# A nanobody interface with a bacterial ATP synthase delta/epsilon domain

The target was a bacterial ATP synthase F1 complex delta/epsilon subunit N-terminal domain-containing protein.

Target sequence: MINCIITSFKKTIVYKNVQNIILPAFSGQMQILPGHAESFILLRKGNIFLRQLNKEDEIIQNINGECHIKNDVVTIIL

Starting nanobody, numbered sequentially along the chain: QVQLVESGGGSVQAGGSLRLSCAASGYLSDNAIIAWFRQAPGKGDERVAVIIGITGFTNYADSVKGRFTISQDNAKNTVYLQMNSLKPEDTALYYCASVEEREGKEPEYNWGQGTQVTVSS

Folding the sequences together gives this model.
């Protein structure tokens, strides 16, 4: 499972037990699963989707953020 | 609660260099996210650099790439912003901020008061 931190330094939300994340990367839509290698991903304008077990998907708007992945911790800086 | 205190601001001629420090009064966790922001008169805040403490991973605003470098000391209680090739448009109040995830608690936010950087042509 993934722990996801989404922050603008004015507001931070932490999502625990995330099954997968879909990112609007510059290379195209990208899915992050548990076990993903350490990565840095620049994000283009678009929606970030988080799927949590037994919950509705979370949708977060991104303008020009970035994502860092290590050890199933996903940090998204908006 | 951690307090952040900036230092190293001042006046410099265009093309010059300054090094800003952001000292934490306590321990920042390994997963703290630390950033430098700047606010120029009449403009909104701009995040110019970020470091993710657990990995040392860094990123920069396009306006400062190649000129500014964020780093963290070995004890992880001080974050630096090395500013090279300064331009008059870099004139701003520079401040640091941190966000820490805390198990079972709300994230902890810390903001410094800032240090002024003035670049004259």
């Amino acid at each position: 499972m993934i722990n996801c931190i989404i922050t603008s330094f004015k507001k931070t939300i932490v999502y625990k037990n995330v099954q997968n994340i879909i990112l609007p990367a510059f290379s195209g839509q990208m899915q992050i699963l548990p076990g993903h290698a350490e990565s840095f991903i620049l994000l283009r304008k678009g929606n970030i989707f988080l799927r949590q077990l037994n919950k509705e998907d979370e949708i977060i708007q991104n303008i020009n953020g970035e994502c860092h992945i290590k050890n199933d911790v996903v940090t998204i800086i908006l | 609660q951690v307090q952040l205190v900036e230092s190293g601001g001042g006046s410099v001629q265009a093309g010059g260099s300054l090094r800003l420090s952001c000292a934490a009064s306590g321990y920042l966790s390994d997963n703290a996210i630390i950033a430098w922001f700047r606010q120029a008169p009449g403009k909104g805040d701009e995040r110019v650099a970020v470091i993710i403490g657990i990995t040392g991973f860094t990123n920069y605003a396009d306006s400062v790439k190649g000129r500014f470098t964020i780093s963290q000391d070995n004890a992880k209680n001080t974050v630096y912003l090395q500013m090279n090739s300064l331009k008059p448009e870099d004139t701003a109040l520079y401040y640091c901020a941190s966000v820490e995830e805390r198990e079972g608690k709300e994230p902890e936010y810390n903001w410094g008061q800032g240090t002024q950087v003035t670049v004259s042509s």

All structures and binding effects described here were computed, and none was measured.

## CDR3 and the target strand around Thr12

The first candidate, Ala97Trp with Glu101Ile, was predicted to lose affinity relative to the starting design. The binder's Glu101 had lain against the target's Val14 and formed a salt bridge with its Lys16, while Ala97 had only grazed the target's Phe9. The variant could not be placed reliably on the target. Either the lost charge pair or the bulk of tryptophan could have been responsible.

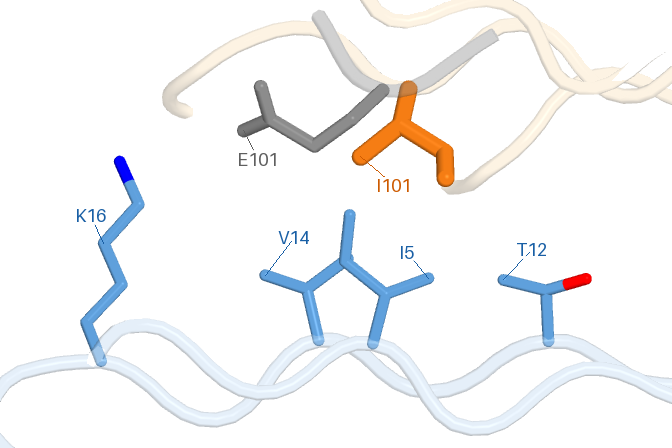
Glu101Ile beside the target's Ile5, Thr12, Val14 and Lys16, with the old side chain gray, the new one orange and target residues blue. Here and below, any dashes link polar atoms that lie close in one sampled model; some don't hold up in repeat predictions, and the text doesn't count them.

The Pro107Ser candidate was assessed next, and its predicted binding was stronger than that of the starting design. Proline had rested against the target's Thr12, whereas serine formed a backbone-to-backbone hydrogen bond with it. Proline lacks an amide hydrogen and restricts the chain, so its removal plausibly let CDR3 pair with the target strand. The pose also shifted: the binder's Asp45 reached the target's Phe9 as Ile33 and Ala35 left it, and Arg47 gained a hydrogen bond to the target's Thr7. This candidate became the running best.

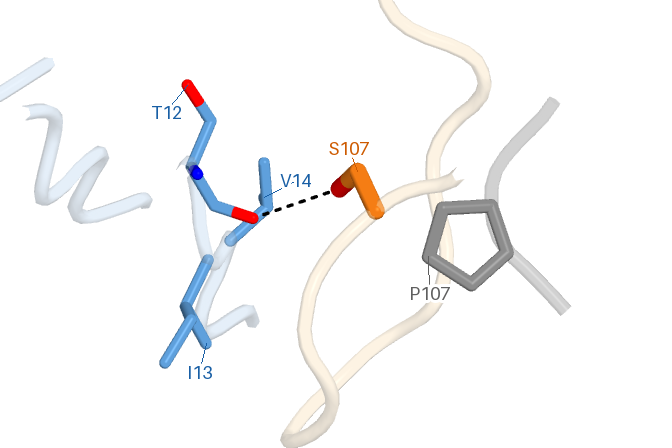
Pro107Ser beside the target's Thr12, Ile13 and Val14, with the old binder laid onto the new pose.

Carrying Gly104Arg, the binder formed a weaker modelled interaction than the running best. Arginine kept glycine's backbone hydrogen bond to the target's Val14 and added contacts with Tyr15 and Lys55, a hydrogen bond to Gln52 and a salt bridge with Glu58. Its positive charge, however, sat close to that of Lys55, which may have offset these additions.

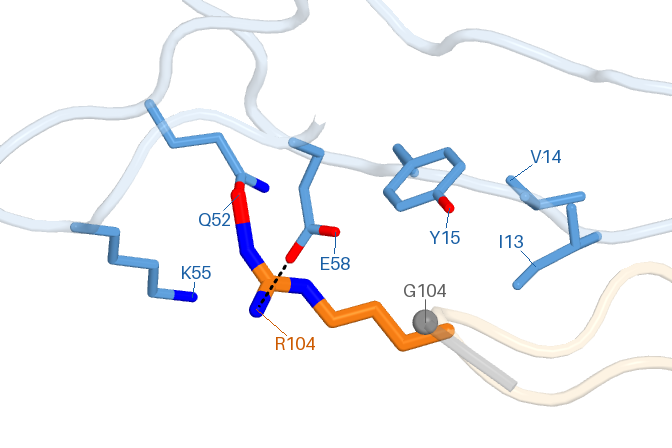
Gly104Arg among the target's Val14, Tyr15, Gln52, Lys55 and Glu58.

Gly104Arg combined with Tyr109Met was classified as affinity-reducing in the prediction. Arginine made much the same contacts as before. The binder's Tyr109 had leaned on the target's Lys10 and hydrogen-bonded to Thr12, whereas methionine lost that bond and scarcely reached Lys10. Because arginine alone had already been unfavorable, methionine's share was unclear.

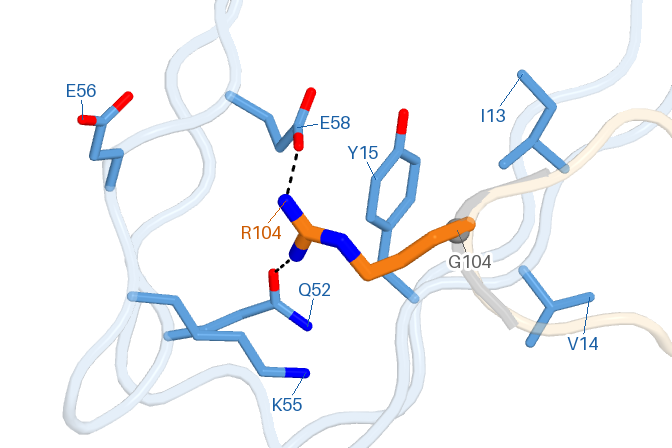
Gly104Arg with the target's Tyr15, Gln52, Lys55, Glu56 and Glu58.

According to the model, Val99Thr with Gly104Arg likely enhanced binding. Threonine, similar to valine in shape but bearing a hydroxyl, kept the contact with the target's Thr12. Arginine additionally bonded to the backbone of the target's Glu56, and the binder's Asn31 settled against the target's Ile5 and Val14. Comparison with Gly104Arg alone pointed to Thr99 as the useful difference, although its own contacts did not show why. Both replacements were carried forward.

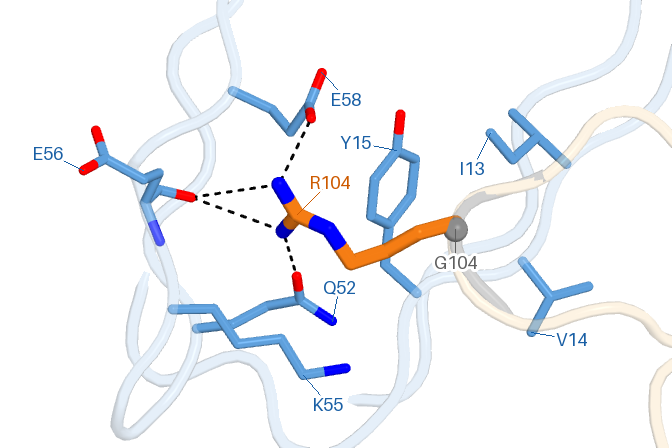
Gly104Arg near the target's Val14, Tyr15, Gln52, Lys55, Glu56 and Glu58.

Against this running best, Arg104Val with Ser107Thr likely lost on binding by a wide margin. The original binder residues had made backbone hydrogen bonds to the target's Val14 and Thr12, respectively, and the variant yielded no dependable pose. Both new side chains branch close to the backbone and may have hindered that pairing, but their effects could not be separated.

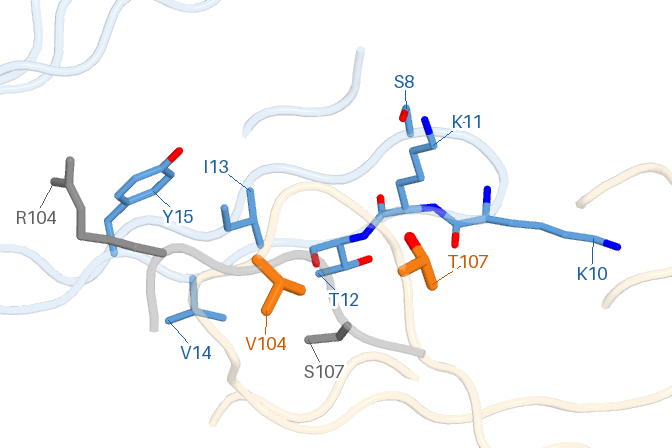
Arg104Val and Ser107Thr along the target's Lys10 to Tyr15, with the variant laid onto the earlier design's pose.

The candidate with Glu103Asp and Tyr109Met showed a predicted gain in affinity. The shorter aspartate kept its contact and backbone hydrogen bond with the target's Lys16, but gave up glutamate's interactions with Tyr15, Gln52 and Lys55. The binder's Arg104 now also bonded to the Lys16 backbone, while losing its bond to Glu56. Methionine again only brushed the target's Lys10, though the tyrosine it replaced had by now lost its bond to Thr12. A better seating of the loop at Lys16 was one possible explanation, and neither replacement could be credited alone. Both entered the running best.

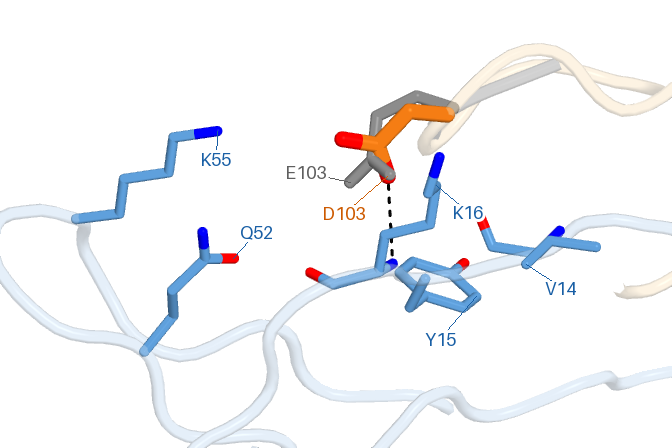
Glu103Asp beside the target's Tyr15, Lys16, Gln52 and Lys55.

## The CDR2 aromatic contact and the flanking loops

When Phe57Tyr and Lys105Glu were assessed together, predicted binding was far weaker than that of the running best. The binder's Phe57 had occupied a largely nonpolar patch formed by the target's Phe40, His68, Thr75 and Ile77. Tyrosine gained a hydrogen bond to Glu66 but lost Thr75. In CDR3, Lys105 had only skimmed the target's Thr12, Ile13 and Val14, and glutamate skimmed the first two. Either the added hydroxyl or the reversed charge might have caused the decline.

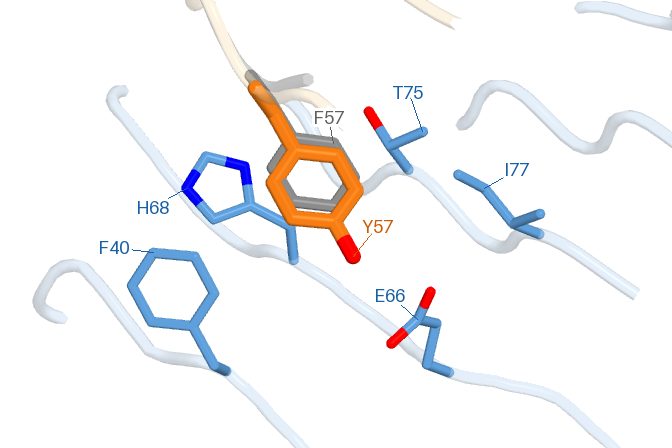
Phe57Tyr among the target's Phe40, Glu66, His68, Thr75 and Ile77.

With Ala32Val and Phe57Tyr, the binder's computed interaction was weaker than that of the running best. Neither residue at CDR1 position 32 held a lasting contact with the target. Tyrosine again exchanged the target's Thr75 for Glu66, and the binder's Arg47 lost its hydrogen bonds to the target's Thr7 and the Phe9 backbone, gaining one to the Ser8 backbone. The bond to Glu66 apparently did not compensate for these changes.

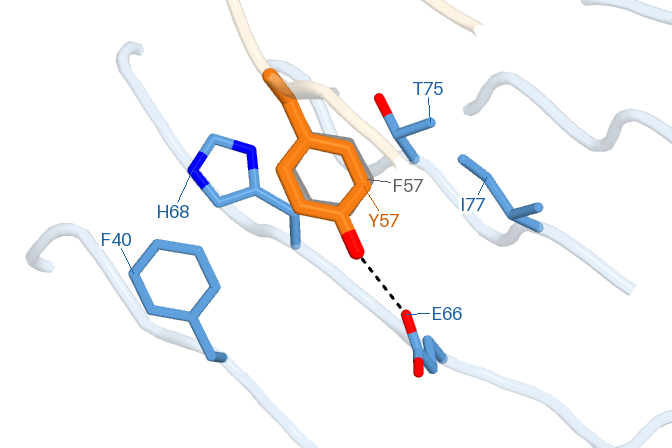
Phe57Tyr with the target's Phe40, Glu66, His68, Thr75 and Ile77.

The pairing of Ala32Val with Lys105Glu was predicted to be strongly affinity-reducing. Both positions stayed at or beyond the margin of the interface, yet the binder's Asn31 left the target's Ile5 and Val14, and Arg47 lost contact with the target's Ser8. This suggested an indirect effect on how the loops were positioned.

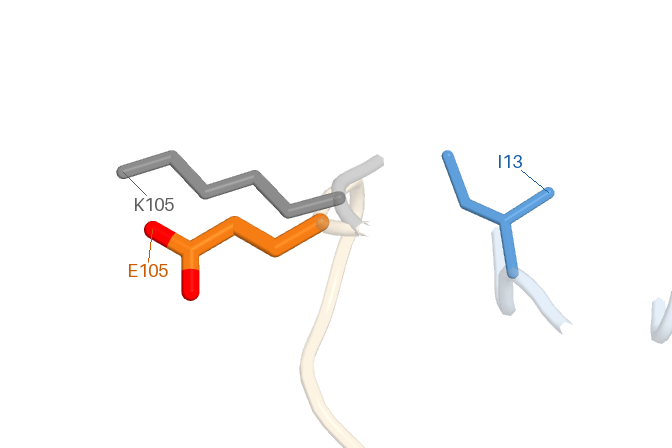
Lys105Glu beside the target's Ile13.

By the model's account, Leu28Thr with Phe57Tyr likely diminished binding greatly. CDR1 position 28 had no persistent target contact with either side chain, and tyrosine made the same exchange as before. Phe57Tyr had now accompanied three different partners in three losses, which counted against it without isolating its effect.

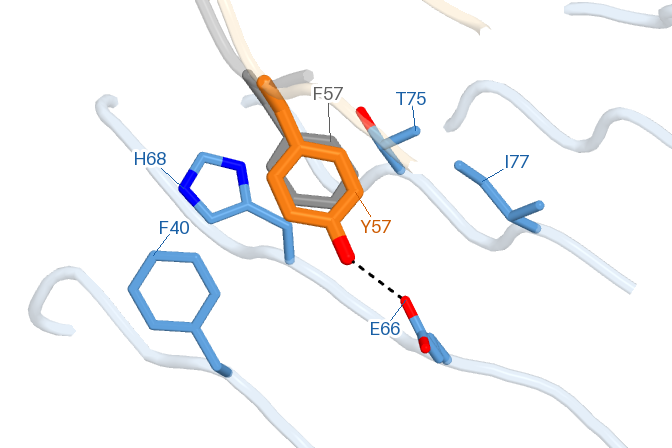
Phe57Tyr against the target's Phe40, Glu66, His68, Thr75 and Ile77.

## CDR1, CDR3 and the target surface from Ile5 to Lys16

Set against the running best, Glu101Asp with Lys105Glu likely lost heavily on binding. Aspartate preserved the salt bridge with the target's Lys16 but, being one carbon shorter, no longer lay against Val14. Glu105 remained peripheral, and the binder's Ser107 lost one of its hydrogen bonds to the target's Thr12. Retaining the charge pair was apparently not enough.

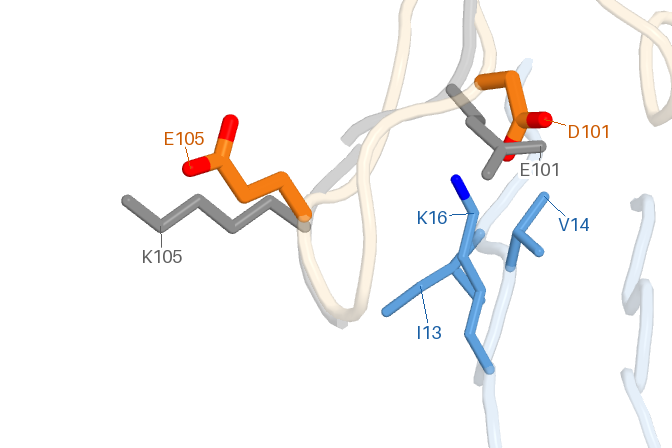
Glu101Asp and Lys105Glu near the target's Ile13, Val14 and Lys16.

The Ile33Val candidate gave a large predicted loss in affinity. Both side chains at this CDR1 position touched the target's Thr7, but with valine the binder's Arg47 traded its contacts at Thr7, Ser8 and the Phe9 backbone for bonds to the Ser8 and Leu78 backbones. Since only one carbon had been removed, isoleucine's full volume probably helped to support the neighboring interface.

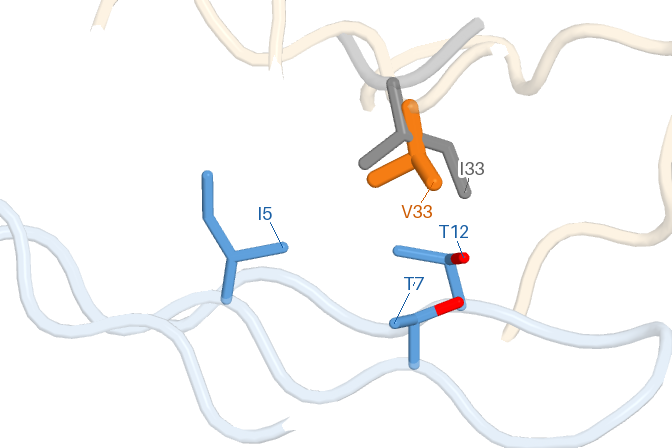
Ile33Val beside the target's Ile5, Thr7 and Thr12.

For Asn31Glu with Glu101Asp, modelled binding was much weaker than that of the running best. The binder's Glu31 kept contact with the target's Ile5 and bonded to its Asn3, but left Val14. Asp101 likewise left Val14 while retaining the Lys16 salt bridge. Uncovering this nonpolar target residue from two sides may have cost more than the new bond returned.

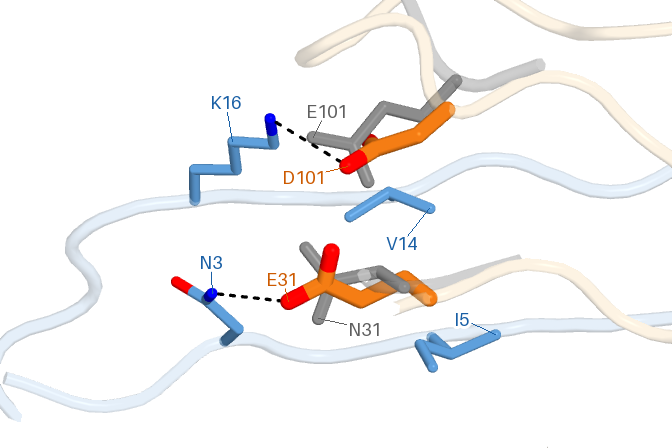
Asn31Glu and Glu101Asp around the target's Asn3, Ile5, Val14 and Lys16.

Carrying the reversion Arg104Gly, the binder formed a predicted interaction that roughly matched that of the running best. Glycine kept the backbone hydrogen bond to the target's Val14, while the contacts with Tyr15, Lys16 and Gln52 disappeared along with the like-charge approach to Lys55. As in the earlier single replacement, arginine's extra contacts appeared to bring no net benefit. The running best nevertheless retained Arg104.

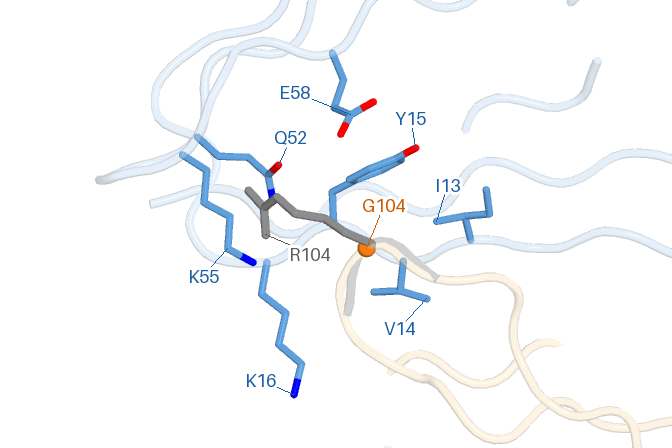
Arg104Gly near the target's Val14, Tyr15, Lys16, Gln52 and Lys55.

## Side chains at the CDR2 and CDR3 margins

Ile52Leu with Thr55Ser was classified by computation as strongly affinity-reducing. Leucine kept the contact with the target's Thr75 and added Ile5. Serine kept the backbone hydrogen bond and contact with the target's Lys70 but, lacking threonine's methyl group, lost Val73. Both replacements removed a branch next to the backbone, which may have loosened CDR2, although neither was tested alone.

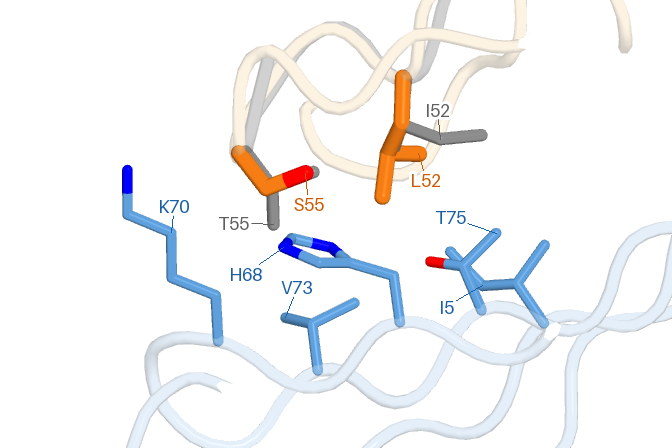
Thr55Ser and Ile52Leu among the target's Ile5, His68, Lys70, Val73 and Thr75.

On its own, Lys105Glu likely diminished binding sharply, according to the model. Its direct contacts were too faint to explain this, but the binder's Asn31 lost the target's Val14, and Arg47 lost its contacts with the target's Thr7 and Ser8 side chains. Another negative charge in an already acidic CDR3 may have disturbed the loop. This replacement could have accounted for the large losses in all three pairs that contained it.

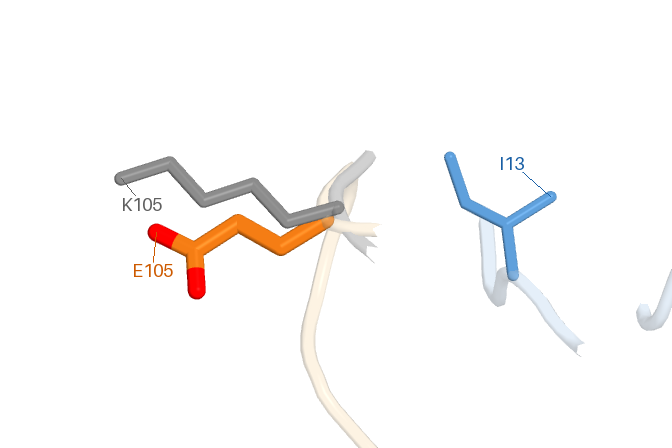
Lys105Glu next to the target's Ile13.

## What the target asked of a binder

The best design overall carried Val99Thr, Glu103Asp, Gly104Arg, Pro107Ser and Tyr109Met, all in CDR3. It was predicted to bind far better than the starting nanobody, with a confidently modelled interface.

Final sequence: QVQLVESGGGSVQAGGSLRLSCAASGYLSDNAIIAWFRQAPGKGDERVAVIIGITGFTNYADSVKGRFTISQDNAKNTVYLQMNSLKPEDTALYYCASTEERDRKESEMNWGQGTQVTVSS

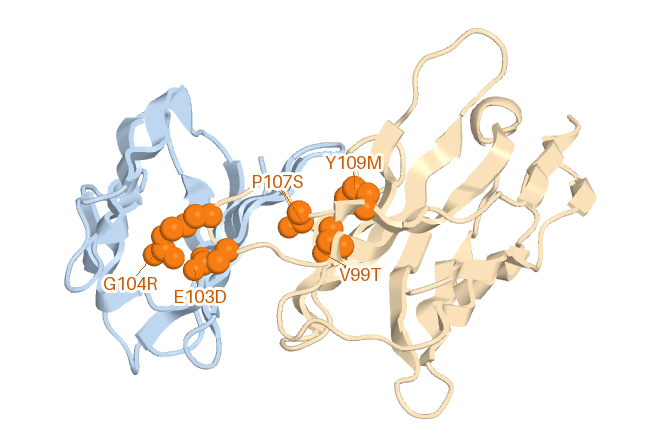
The final complex, with the target pale blue, the binder pale orange and side chains differing from the start as orange spheres.

The predictions favored a CDR3 that paired its backbone with the target's Thr12 and Val14. This was served by serine rather than proline at binder position 107, and by either glycine or arginine at 104. Threonine was preferred at 99, at least alongside Arg104. The target's Lys16 was met by Asp103 and by Glu101, which was long enough to cover Val14 as well.

Elsewhere, the favored design placed Phe57 on the target's Phe40, His68, Thr75 and Ile77, with branched Ile52 and Thr55 against Thr75 and Val73. The binder's Asn31 covered the target's Ile5 and Val14, and Ile33 met Thr7. From the framework, Phe37, Asp45, Arg47 and Trp111 surrounded the target's Thr7 to Lys10, with Asp45 countering the charge of Lys10.

The clearest replacements to avoid were Lys105Glu and Ile33Val, each predicted to be very costly alone. Tyrosine at 57, aspartate at 101 and the paired changes at 52 and 55 or at 104 and 107 were also disfavored, though only in combination. Overall, the predictions favored preserving backbone pairing and close nonpolar fit over adding polar contacts at the rim.